User: The target is the EACC1-associated type caspase from Streptomyces.

Target sequence: MVALADPARSEAVPVGVHDYVNLEGLPAVARNVEGLRQALTDPAVWGLPASACTVISQPGDVGLVLDTVREKARRASDTLFVYYAGHGLTDPHTDELYLALPHSDREREYTSLRYEYLRRAVLDVQASTQRAVLILHCCYSGRADRGSGRGRGNVSAHRVRPVPPCPRPGRPTPRSPVS

Starting minibinder: MSERRIVLFVDAGFRSRRRAERVAAALRRLGLDVERDFERGIIIDLPGLPDLGPDFLSDPRLRARFLRMLRRILRR

A model of the two together, with the target as the first chain:
Amino acid sequence: MVALADPARSEAVPVGVHDYVNLEGLPAVARNVEGLRQALTDPAVWGLPASACTVISQPGDVGLVLDTVREKARRASDTLFVYYAGHGLTDPHTDELYLALPHSDREREYTSLRYEYLRRAVLDVQASTQRAVLILHCCYSGRADRGSGRGRGNVSAHRVRPVPPCPRPGRPTPRSPVS
Amino acid sequence: MSERRIVLFVDAGFRSRRRAERVAAALRRLGLDVERDFERGIIIDLPGLPDLGPDFLSDPRLRARFLRMLRRILRR
Repeated sequence: MVALADPARSEAVPVGVHDYVNLEGLPAVARNVEGLRQALTDPAVWGLPASACTVISQPGDVGLVLDTVREKARRASDTLFVYYAGHGLTDPHTDELYLALPHSDREREYTSLRYEYLRRAVLDVQASTQRAVLILHCCYSGRADRGSGRGRGNVSAHRVRPVPPCPRPGRPTPRSPVS
Repeated sequence: MSERRIVLFVDAGFRSRRRAERVAAALRRLGLDVERDFERGIIIDLPGLPDLGPDFLSDPRLRARFLRMLRRILRR
């Protein structure tokens, strides 16, 4: 018999961004986030109480996301589970990862959620917390590939480059290694 | 390019490197490509998960693999 993290002492924050002003829409994100909410709260899977699963869909600003995650981090005495689905963007000069929100504008970086800030919020769990989980389900779509666009060995293991061919701002080359 | 990625960070909340490593090993046994960095968590590429296009939880095989991954991550 497998013992799981205690759902009565855990919190989840699924975040989904599916409709964008400046980027290509990702309509399946809304369905995937709802499916995740259903799986996390299903007693046959984990059994998280519905009140402990806080879905954020189409957040209008970075502060809403970060404040919510920090609040849940303070409440989760066993496990904090945070999930983001949407577009991932990188700054071409710094390789910093940003997570797009509905009105994100690549020329105005403060319109996007900096991954490092989200990571810090997730790690702001109580000392007694058994586990903090962050899942980034970002679109790096196959139009993009990029394999070749990686500029360096895995020095910053968290950098994940979205590569256009999600045609957007500014990332040029898709380079597809044929499988 | 059609490669898709999920990045998983599993960090200080495990309270030990051994616990985090056990989760990573379990995920590898499910066929996931796992890279782990204690300072930054565990990075996981989930083979077989679709891009953010079709609803991947509706495919029973992909759903079952995802749920197995989820249970491994949540295992005490």

All structures and binding effects here are computed predictions, not measurements. What happens with R5E, R15Q, L57Q and L74A together in the binder?

Model: This variant is predicted to bind much more weakly. In the starting design, binder R5 lies against target Y140, R15 hydrogen-bonds to the backbone of target A127, L57 covers target G35 and L36, and L74 meets target A5 and W46. The variant cannot be placed reliably, so no single substitution can be blamed.

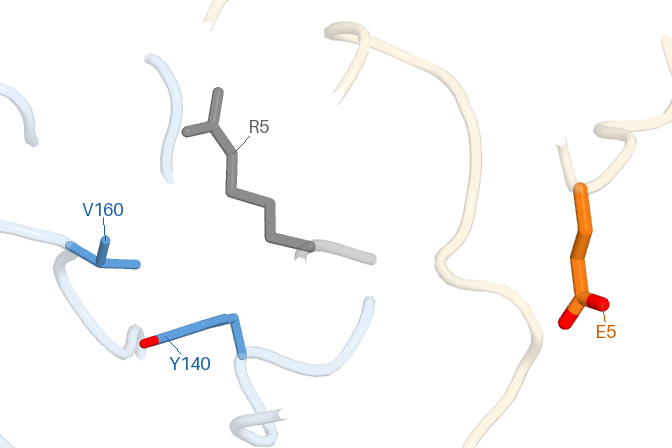
R5E near target Y140 and V160, overlaid on the earlier pose, with the old side chain gray, the new one orange and target residues blue. In every panel, a dashed line is a polar contact in that particular model; some don't hold up in repeat predictions, and the text doesn't count them.

User: What about F9M with F14L?

Model: Predicted affinity is about the same, so the starting design remains the running best. Binder F9 touches target Y115 and L134 and pairs with the L134 backbone. In the shifted pose, M9 has no lasting contact, and position 14 has none before or after. The contacts do not explain why losing F9 costs so little.

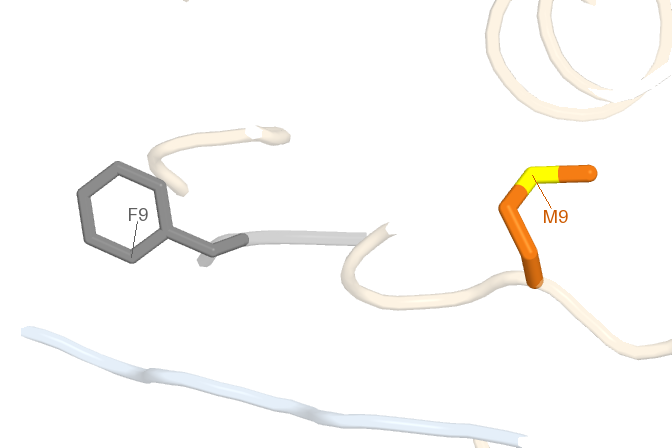
F9M, with the old binder overlaid on the new pose and no target residue near enough to draw.

User: And R76D?

Model: Predicted binding is essentially unchanged, and the substitution is not kept. Binder R76 lies along target A3 and L4, hydrogen-bonding to their backbones. D76 only grazes target R131, and binder R75 loses its bond to that residue. These terminal contacts seem dispensable at this stage.

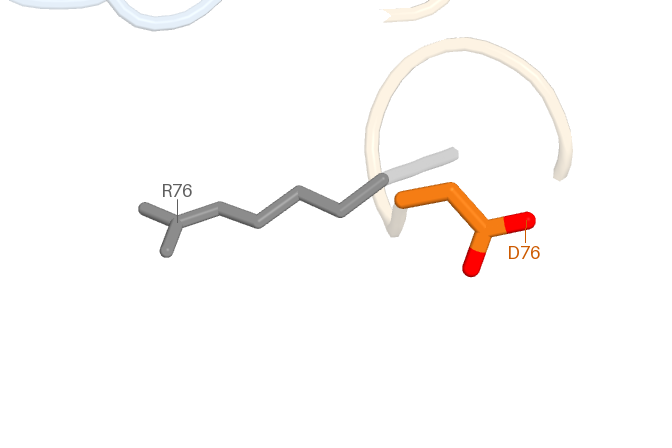
R76D, with the old binder overlaid on the new pose and no target residue within drawing range.

User: How do F9L and L70E fare?

Model: The pair is predicted to bind much worse, with no dependable pose. Besides replacing the ring beside target Y115 and L134, it puts a charge where binder L70 rests on target L40 and F81. Burying glutamate there would plausibly be costly, though the pairing leaves that unproven.

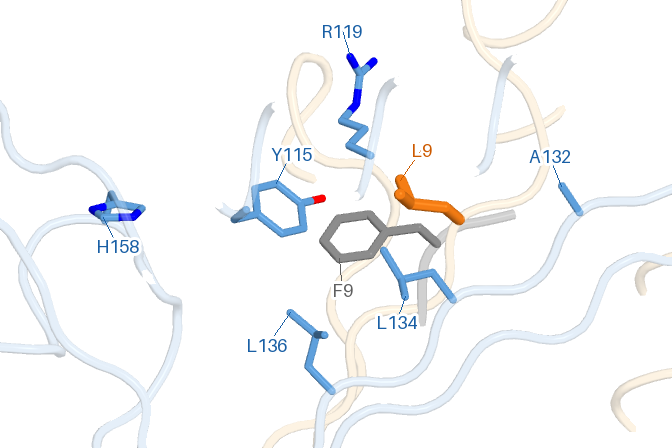
F9L among target Y115, R119, A132, L134, L136 and H158.

User: What does V7I do?

Model: It leaves predicted affinity roughly level and is not adopted. Binder V7 touches target L136, whereas I7 meets target V163 as the binder repositions. One hydrophobic contact appears to stand in for another.

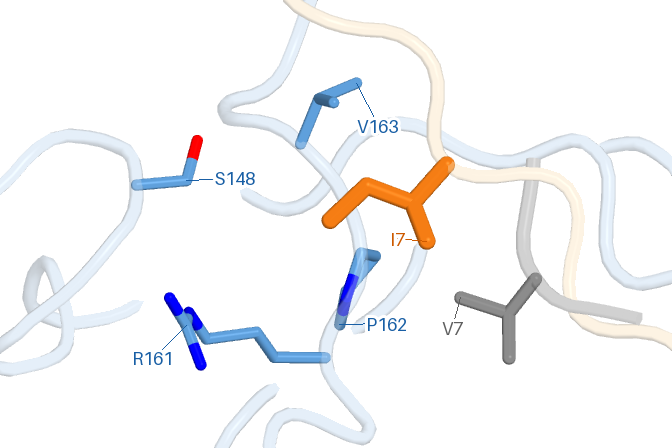
V7I near target S148, R161, P162 and V163, with the old binder overlaid on the new pose.

User: And L74Y?

Model: The variant is predicted to bind more weakly. Binder L74 fits against target A5 and W46 and forms a backbone hydrogen bond with A5. The tyrosine version has no trustworthy placement, but its larger, polar-tipped ring may fit this hydrophobic spot poorly.

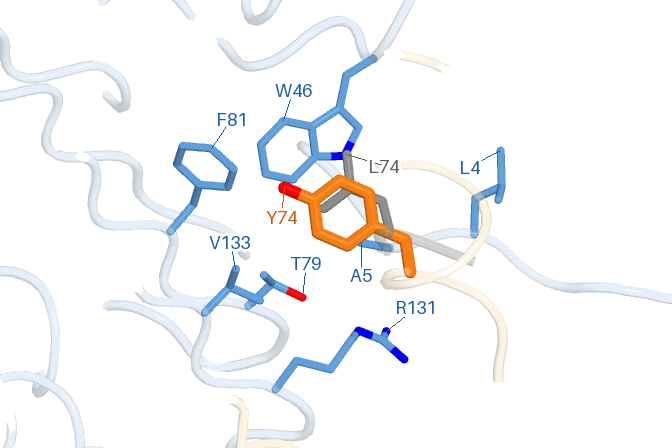
L74Y with target L4, A5, W46, T79, F81, R131 and V133.

User: What about L52R?

Model: There is no appreciable change in predicted affinity, so the starting design stays. Binder L52 contacts target G86, H137 and C138. In a different pose, R52 forms a salt bridge with target E24, and binder A12 pairs with the backbone of target A132. These gains may offset the lost packing.

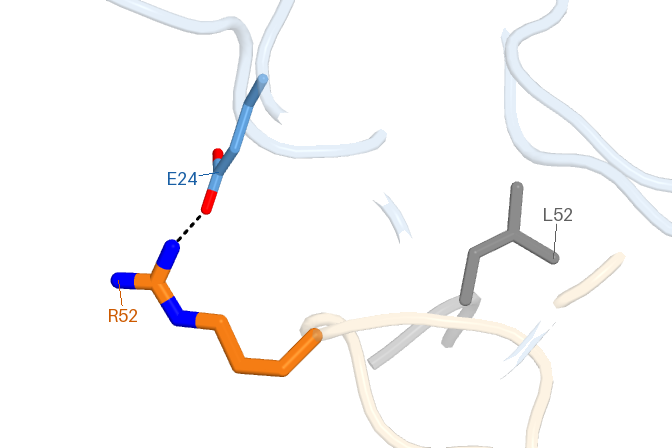
L52R beside target E24, with the old binder overlaid on the new pose.

User: What if F9L is combined with D45R?

Model: This variant is predicted to bind much more tightly and becomes the running best. The binder's first strand changes register, meaning that it pairs with different residues along the target. Where binder F9 bonded to the backbone of target L134, L9 bonds to and rests against target L136. Binder V7 and R5 add backbone bonds to target C138 and Y140, while binder L52 leaves target H137 and C138.

The longer pairing probably explains the gain. Binder R45 only brushes target A157, where D45 had no stable partner, but neither substitution appears alone, so they share the credit.

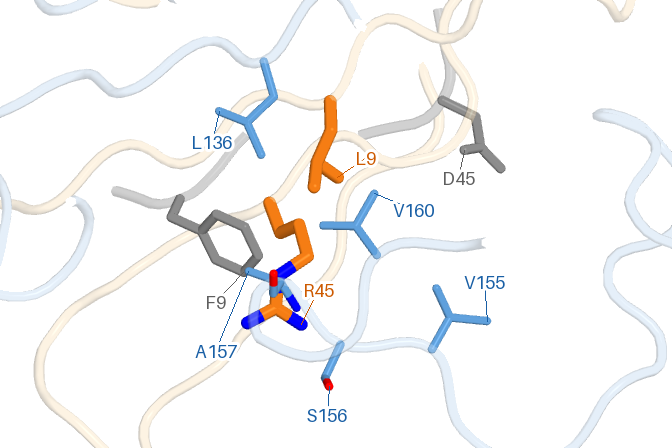
F9L and D45R with target L136, V155, S156, A157 and V160, the old binder overlaid on the new pose.

User: From there, what about I6V, R15M, E39K and P54A?

Model: Predicted affinity is far lower. Binder I6 touches target H137, and R15 hydrogen-bonds to the backbones of target A127, T129 and Q130. Neither V6 nor M15 holds a contact. Binder K39 loses a marginal touch on target H158, while A54 retains the backbone bond to target N32. The pairing with target C138 and Y140 also disappears, suggesting that the strand has lost its anchoring.

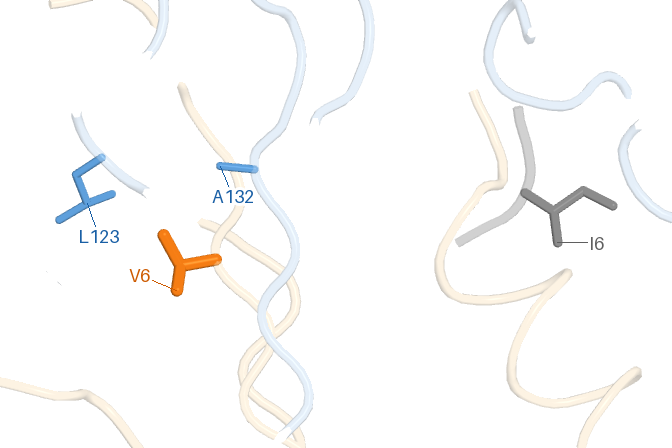
I6V near target L123 and A132, with the old binder overlaid on the new pose.

User: How about I6W, R22E, I43Q and L49I?

Model: The combination is predicted to bind better, and all of it carries forward as the running best. Where binder I6 reached only target H137, the broad ring of W6 spans target L26, V29, H137, C138 and C139. Binder Q43 trades isoleucine's contact with target L123 for a faint one with target V160. Positions 22 and 49 of the binder have no persistent contacts either way. Tryptophan filling the pocket is the likeliest cause, though it is not isolated.

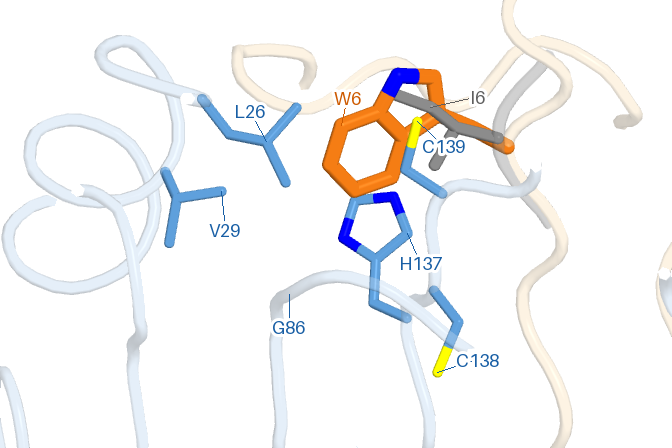
I6W among target L26, V29, G86, H137, C138 and C139.

User: What happens with R5F, W6L, R40D and D55Y?

Model: The variant is predicted to bind far more weakly, so it is dropped. Binder L6 leaves the tryptophan's pocket and pairs with target A132 and L134. Binder F5 moves to target L123 and A132, giving up the backbone bond to target Y140. Binder Y55 touches target R31 without aspartate's salt bridge, and D40 swaps a glancing contact with target R119 for one with target P165. The displaced strand is a plausible cause.

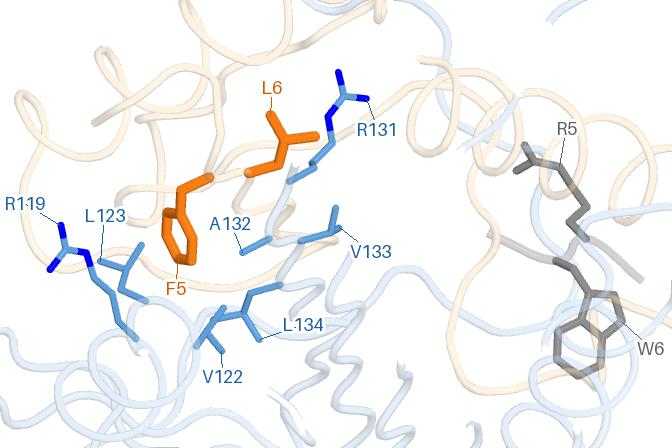
R5F and W6L with target R119, V122, L123 and R131 through L134, the old binder overlaid on the new pose.

User: And M69D alone?

Model: Predicted affinity is much lower. Binder M69 only skims target I135, and D69 has no regular partner, so direct contacts explain little. Binder F56 and L57 also lose their backbone bonds to target N32. Aspartate favors helices less than methionine does, and may unsettle the binder's second helix or sit poorly near hydrophobic residues.

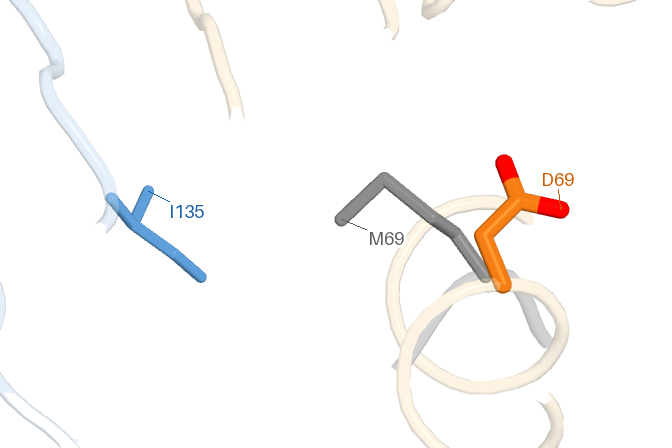
M69D beside target I135.

User: What does D11Q do?

Model: It is predicted to bind more tightly and becomes the running best. Like binder D11, Q11 hydrogen-bonds to target Y115 and pairs with the backbone of target L134. It gives up a salt bridge with target R119 but reaches target L123. Binder Q43 also meets target L123, binder R40 gains a salt bridge with target E116, and binder R15 rearranges its bonds to reach target Q126. A longer, neutral side chain seems to suit this partly hydrophobic site.

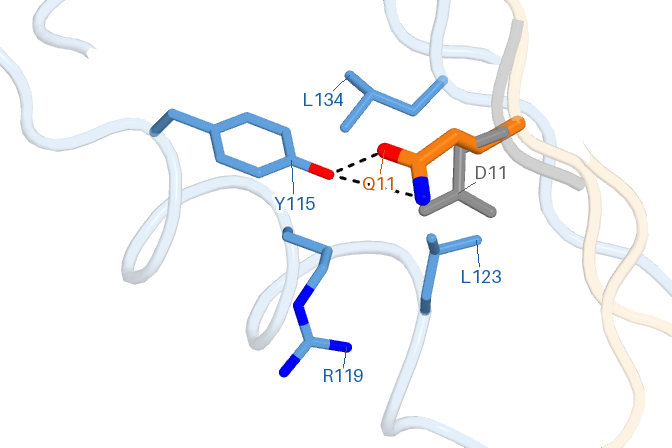
D11Q with target Y115, R119, L123 and L134.

User: What about D55E with L57A?

Model: They are predicted to bind worse, leaving the running best in place. Binder E55 preserves the contact with target A28 and the salt bridge with target R31. Binder A57 keeps its backbone bond to target N32 but loses leucine's packing against N32, G35 and L36. That loss is the likelier culprit, although binder R40 also parts from target E116.

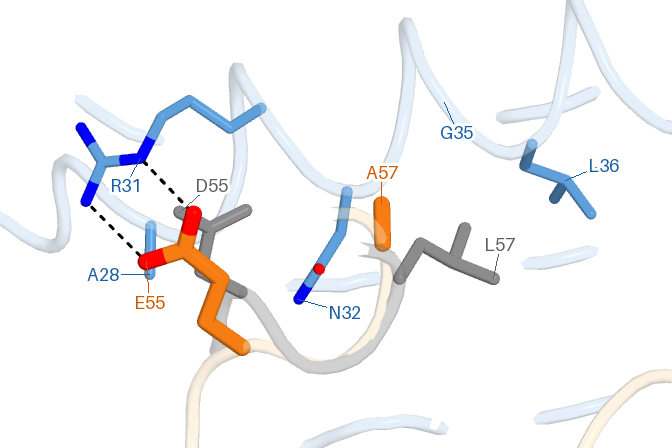
L57A and D55E with target A28, R31, N32, G35 and L36.

User: And R4Q with L57R?

Model: Predicted affinity is lower here too. Binder Q4 touches target C139, where R4 had no firm contact. Binder R57, however, loses both the packing along the target helix and the backbone bond to target N32, and binder R40 again loses its salt bridge. A long, charged side chain probably suits leucine's site poorly.

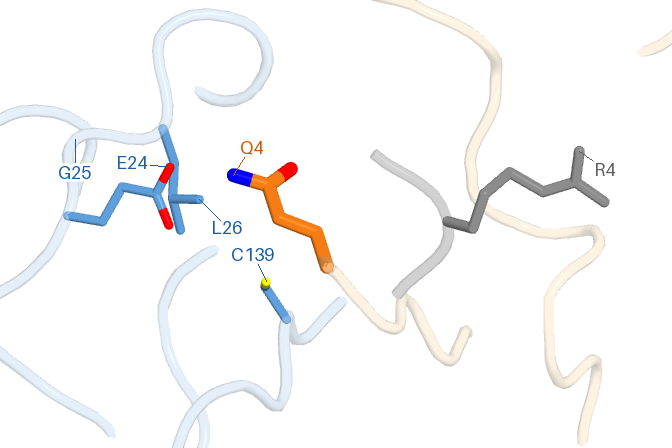
R4Q near target E24, G25, L26 and C139, with the old binder overlaid on the new pose.

User: Which design is best overall?

Model: The D11Q variant, which also carries I6W, F9L, R22E, I43Q, D45R and L49I. It is predicted to bind much more tightly than the starting design, with a confidently modelled interface.

Final sequence: MSERRWVLLVQAGFRSRRRAEEVAAALRRLGLDVERDFERGIQIRLPGIPDLGPDFLSDPRLRARFLRMLRRILRR

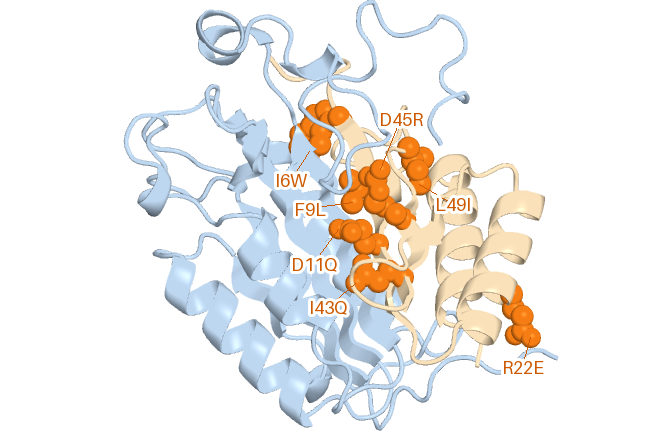
The whole final complex, with the target pale blue, the binder pale orange and side chains that differ from the start as orange spheres.

User: What does this target want from a binder?

Model: The predictions favor extended strand pairing, with binder R5, V7, L9, Q11 and G13 bonded to the backbones of target Y140, C138, L136, L134 and A132, respectively. Along that strand, they favor a large aromatic at binder position 6, facing target L26, V29 and H137 through C139. At binder position 11, they prefer a neutral hydrogen-bonding side chain that reaches target Y115 and L123.

Hydrophobic contacts flank the strand: binder L57 against target G35 and L36, binder L70 against target F81, and binder L74 against target W46. Binder R15 bonds to the target loop around Q126, and an acidic residue at binder position 55 complements target R31.

The predictions argue against aspartate at binder position 69 and tyrosine at 74. Less certainly, since these substitutions come in combinations, they disfavor shrinking position 6, replacing R15, putting a charge at 70, or exchanging L57 for something small or polar.